The surface this binder covers is a largely helical, largely hydrophobic patch, with polar and charged residues at its edges, on a Crp/Fnr family transcriptional regulator from the Terrabacteria group.

Target sequence: MAEINMFRNSPDLRTVAAGEVLFREGDTGDVMYAVTEGALHLSVDGRVVDEVGPGQIVGEMALIDQSPRSATATAAVDSTIVPVDRKRFVYLVQEHPTFALLVMELMAARLRRANTGG

The starting design is a 67-residue minibinder that lays its second and third helices against the patch: MEILDKILEILEERAEKYGERLRPFFFVAKQVKENHPGNPKIQERVLELAAELIEEEEERERRRRRQ

All structures and outcomes here are computed rather than measured, with each substitution's effect inferred from the predicted interface. Every mutant is made from, and compared with, the best design so far, called the current lead.

What would you expect if L49F were applied to the binder? Weaker binding is predicted. Leu49, on the binder's third helix, rests against target Met104, Glu105 and Ala108. With phenylalanine there, the binder cannot be placed reliably, so there are no new contacts to read. The ring may be too bulky for this spot.

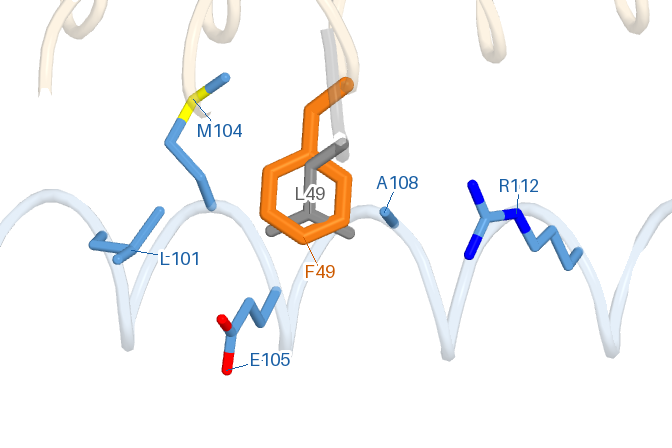
L49F near target Met104, Glu105 and Ala108, with the old side chain in gray, the new one in orange and target residues in blue. In every panel, a dashed line is a polar contact in that particular model; some don't hold up in repeat predictions, and the text doesn't count them.

Where does the L49I mutant land relative to the current lead? Above it, in the prediction, and the substitution is carried forward. Ile49 keeps only the contact with target Met104. Elsewhere, binder Arg60 reaches target Asn115, while binder Ile42 leaves target Leu101. The contacts do not readily explain the gain, though a β-branched side chain may seat the helix better.

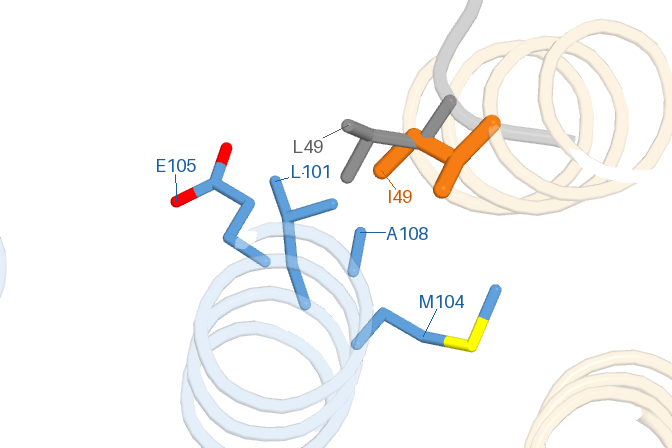
L49I beside target Leu101, Met104, Glu105 and Ala108.

Up, down or flat: predicted binding after P24W? Sharply down. Pro24, on the binder's second helix, sits against target Met61, Ile64, Asp65 and Met107. Tryptophan keeps Ile64 and Met107 but trades the others for target Glu60, Leu63, Phe89 and Val103. Farther along, binder His36 loses its hydrogen bond to the backbone of target Gln94, and binder Gln31 no longer rests on target Val93, suggesting that the large ring levers the helix out of position.

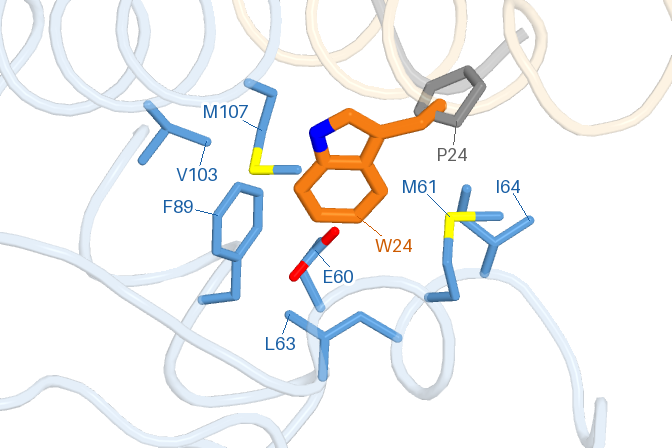
P24W among target Glu60, Met61, Leu63, Ile64, Phe89, Val103 and Met107.

What would you expect from N35H and R60G together? Expect weaker binding. Binder position 35, on the second helix, touches target Gln94 as either residue, whereas Gly60 loses the arginine's contact with target Asn115. Glycine could also loosen the third helix, but this mutant cannot separate the two substitutions, and neither is kept.

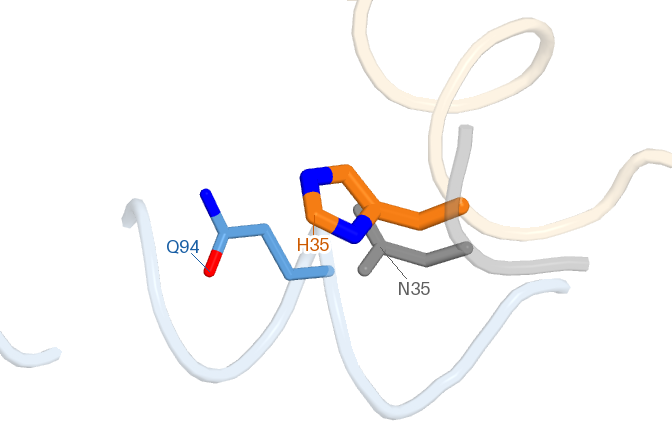
N35H next to target Gln94.

Where does a mutant with R21K and Q31D land? Far below the current lead in predicted binding. In the lead, binder Arg21 hydrogen-bonds to target Asn115, while binder Gln31 touches target Val93 and hydrogen-bonds to target Gln94. The mutant has no dependable bound arrangement. A carboxylate beside a hydrophobic surface is a plausible cost, although either substitution could be responsible.

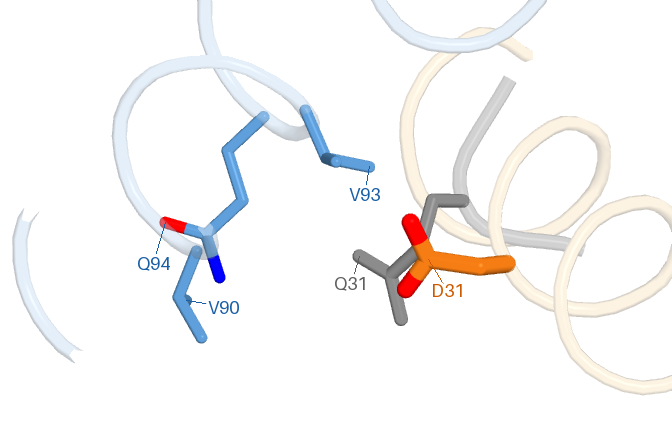
Q31D beside target Val90, Val93 and Gln94.

Does predicted binding go up, go down or stay flat after F27W? Up, and Trp27 joins the current lead. On the binder's second helix, Phe27 lies against target Ile64, Arg86, Phe89 and Val90. Tryptophan exchanges the Arg86 contact for target Val93, and binder Ile42 regains target Leu101. The broader ring probably covers this nonpolar stretch more fully.

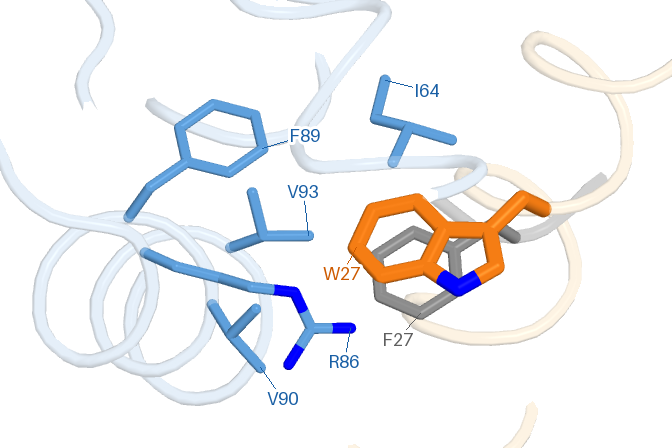
F27W with target Ile64, Arg86, Phe89, Val90 and Val93.

What would you expect if the binder carried E2A? Expect roughly unchanged binding, so Glu2 stays. Position 2 is on the binder's first helix, where neither side chain makes lasting contact with the target. Some contacts around target Val93 and Gln94 rearrange, with no apparent net effect.

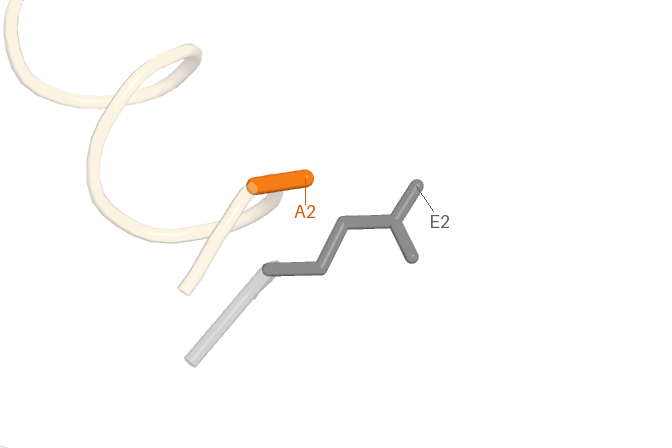
E2A, with no target residue near enough to be drawn.

Where does I49D land relative to the current lead? It is predicted to fall far below. Binder Ile49 lies against target Met104, and the aspartate mutant yields no trustworthy placement. Burying a charge against methionine would strip away its water with little compensation. Together with the phenylalanine result, this suggests that the position needs a medium-sized aliphatic side chain.

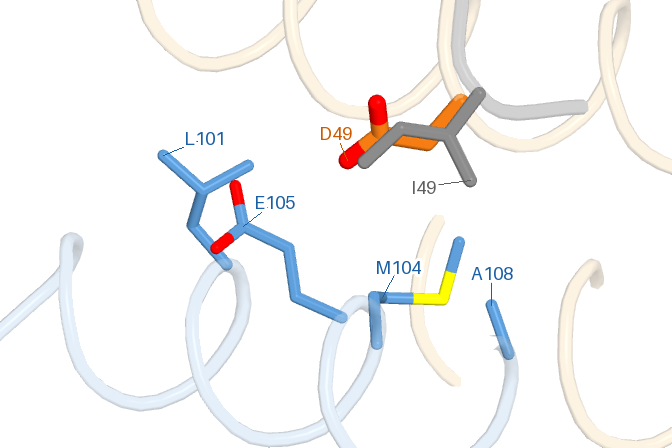
I49D near target Leu101, Met104, Glu105 and Ala108.

Up, down or flat: predicted binding after Q31L and N35L? Up, and both are carried forward. Binder Leu31 gives up the glutamine's hydrogen bond to target Gln94 but contacts target Phe89 and Val90 as well as Val93. Binder Leu35 keeps target Gln94 and adds Val93, whose backbone now hydrogen-bonds with binder His36. Binder Trp27 shifts from target Val90 and Val93 to Arg86. Nonpolar coverage seems to outweigh the lost hydrogen bond, though the credit belongs to the pair.

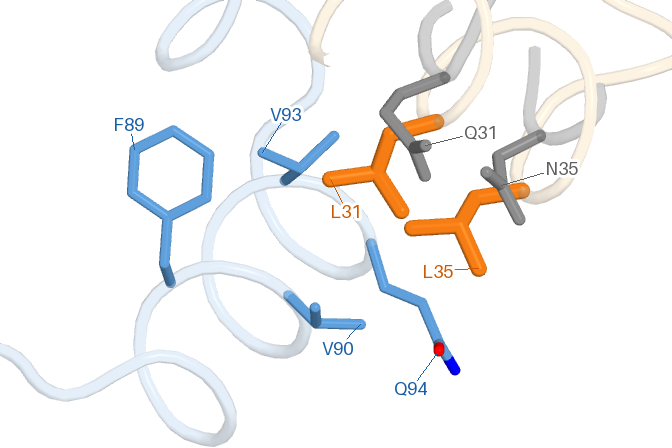
Q31L and N35L along target Phe89, Val90, Val93 and Gln94.

What would you expect of I42V? Predicted binding is about the same, and the current lead keeps Ile42. On the binder's third helix, both residues touch target Pro97 and Leu101, so isoleucine's extra carbon appears dispensable. A salt bridge forms between binder Arg45 and target Glu105 without evident benefit.

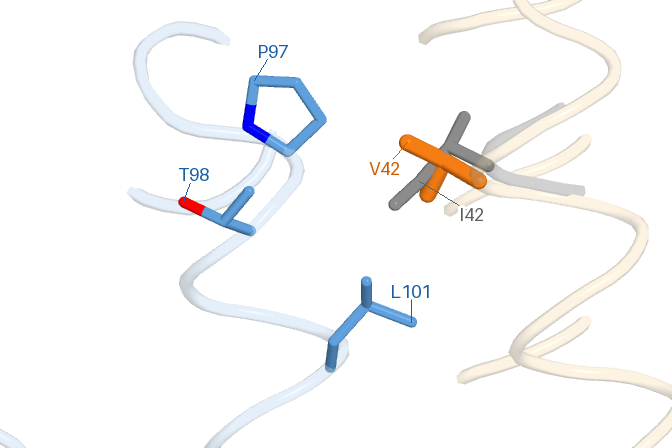
I42V beside target Pro97, Thr98 and Leu101.

Where does the P24L mutant land? On par with the current lead in the prediction, so it is not adopted. Binder Leu24 retains the proline's contacts with target Ile64 and Met107 and swaps target Met61 for Glu60. Neighboring contacts are both gained and lost. Proline itself is evidently not required, and the site seems to have room for leucine, though not for tryptophan.

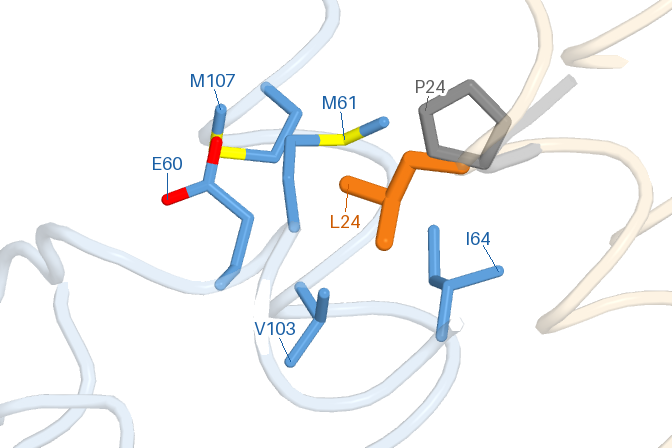
P24L among target Glu60, Met61, Ile64, Val103 and Met107.

Is predicted binding up, down or flat when P24L is combined with V28I? Flat, and neither is kept. Binder Leu24 makes the same contacts as in the single mutant. Val28, on the binder's second helix, touches target Ala100 and Met104, and isoleucine adds target Phe89 and Val103. Since P24L alone is neutral, V28I appears to add little despite reaching more of the target.

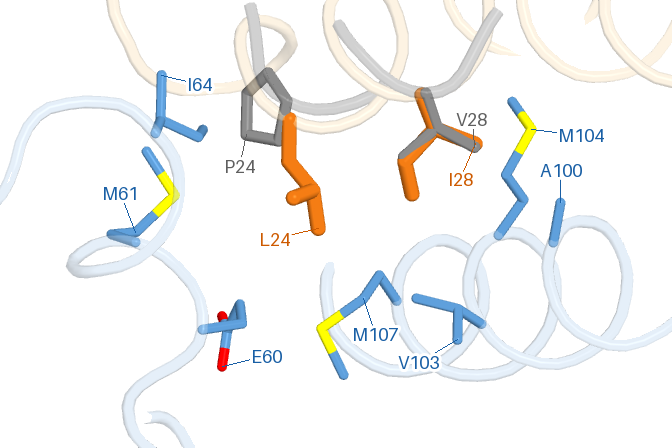
P24L and V28I with target Glu60, Ile64, Ala100, Val103, Met104 and Met107.

What would you expect if E56L were applied? Expect much weaker binding. Glu56, on the binder's third helix, lies against target Arg112 and forms a salt bridge with it. Leucine still touches the arginine, and its backbone hydrogen-bonds to target Asn115, but it cannot pair with the charge. The lost salt bridge is the likeliest cause.

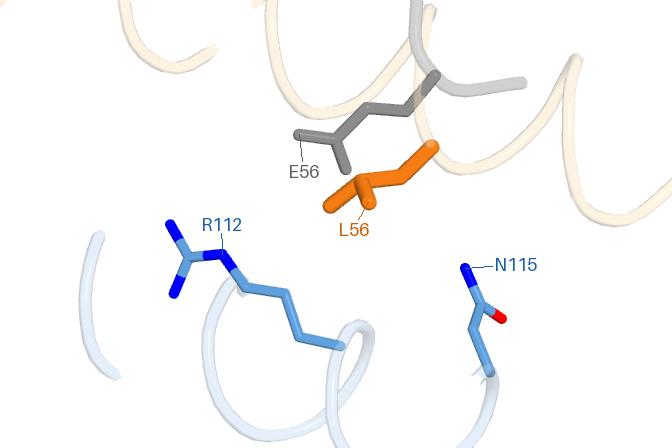
E56L next to target Arg112 and Asn115.

Where does L35H land relative to the current lead? Level with it in predicted binding, and Leu35 stays. Binder Leu35 touches target Val93 and Gln94, while histidine touches target Val90 and Gln94. This tolerance hints that Leu31 matters more within the earlier leucine pair, although Q31L is never tested alone.

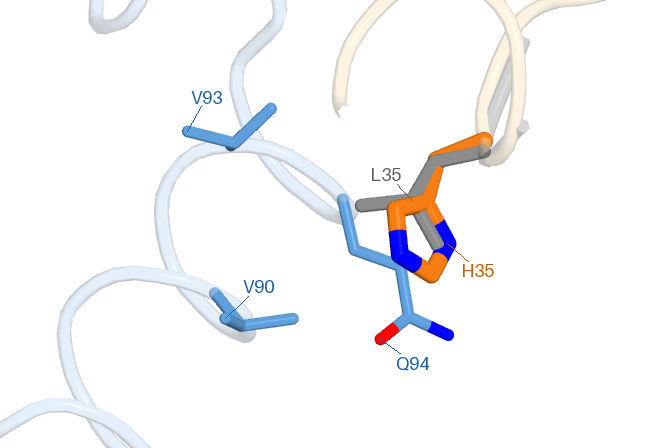
L35H near target Val90, Val93 and Gln94.

Up, down or flat: predicted binding after E52N? Flat, so the current lead is unchanged. Glu52, on the binder's third helix, forms a salt bridge with target Arg112, whereas asparagine makes no persistent contact. Binder Glu56 is still available one turn away, which may be why this second partner for the arginine can be spared.

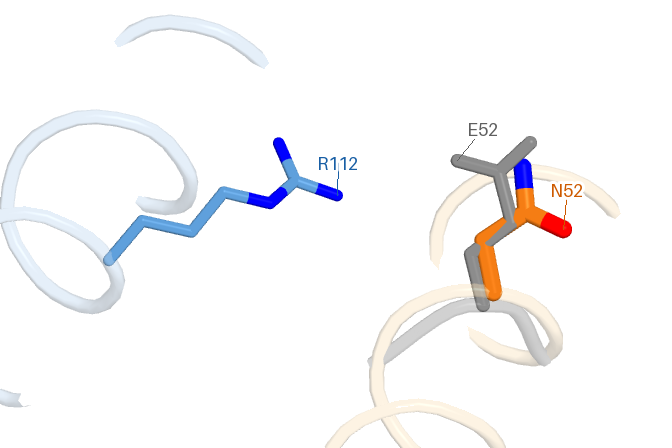
E52N beside target Arg112.

What would you expect from L22F? Stronger binding is predicted, and this mutant becomes the current lead. Leu22, on the binder's second helix, only grazes target Leu111, while phenylalanine settles against it. Binder Leu53 also gains contacts with target Leu111 and Arg112, although binder Arg21 loses its hydrogen bond to target Asn115. The ring probably fills out a loose hydrophobic corner.

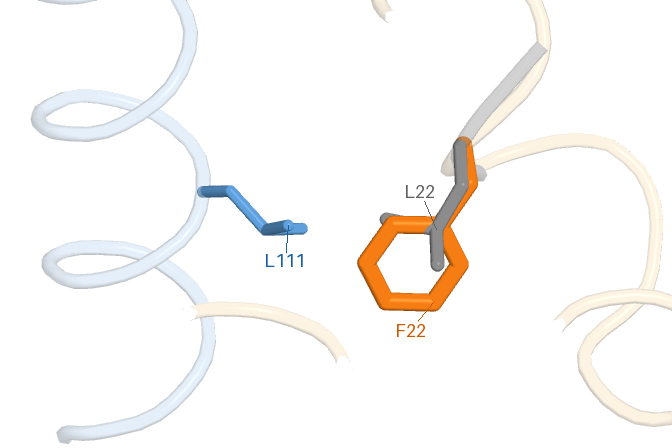
L22F next to target Leu111.

Where does the R21Q mutant land? It is predicted to match the current lead and is not kept. By now binder Arg21 only brushes target Leu111 and Asn115, and glutamine just skims Leu111, so there seems to be little to lose.

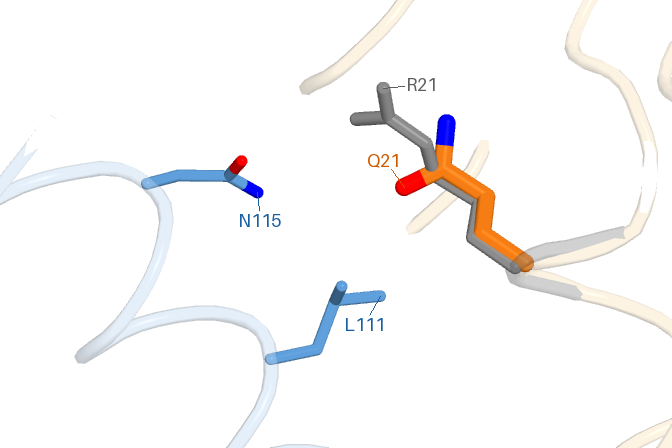
R21Q near target Leu111 and Asn115.

The best design overall carries L22F, F27W, Q31L, N35L and L49I. Its interface is modelled with confidence, and it is predicted to bind far better than the starting design.

Final sequence: MEILDKILEILEERAEKYGERFRPFFWVAKLVKELHPGNPKIQERVLEIAAELIEEEEERERRRRRQ

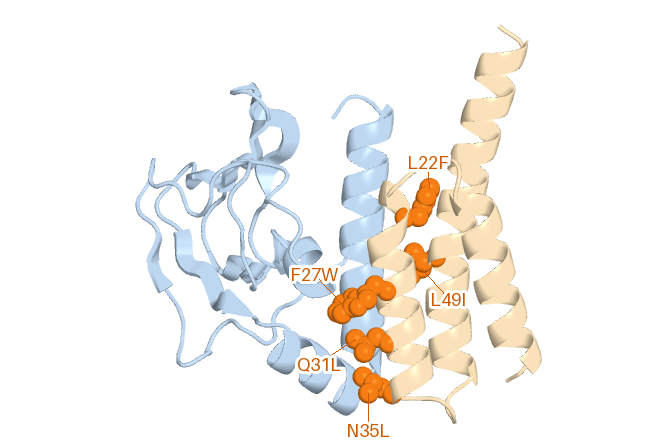
The whole final complex, with the target in pale blue, the binder in pale orange and the side chains that differ from the start as orange spheres.

Against this target, the predictions favor a continuous hydrophobic face with side chains sized to each site. On the binder's second helix, that means phenylalanine at 22 against target Leu111, tryptophan at 27 against target Ile64 and Phe89, and the leucines introduced together at 31 and 35 around target Val93, with histidine also accepted at 35. On the third helix, isoleucine is the best residue tried at 49, facing target Met104. Binder Phe25, Val28, Val46 and Leu53 complete the face, and binder His36 hydrogen-bonds to the target backbone, though of these only position 28 is varied.

At the edge, the predictions favor glutamate at binder position 56 to pair with target Arg112. Binder positions 2, 21, 42 and 52 each tolerate the single substitution tried there. The things to avoid are phenylalanine or aspartate at 49, tryptophan at 24 and a nonpolar replacement for Glu56, along with two pairs whose members' individual costs are unresolved: R21K with Q31D, and N35H with R60G.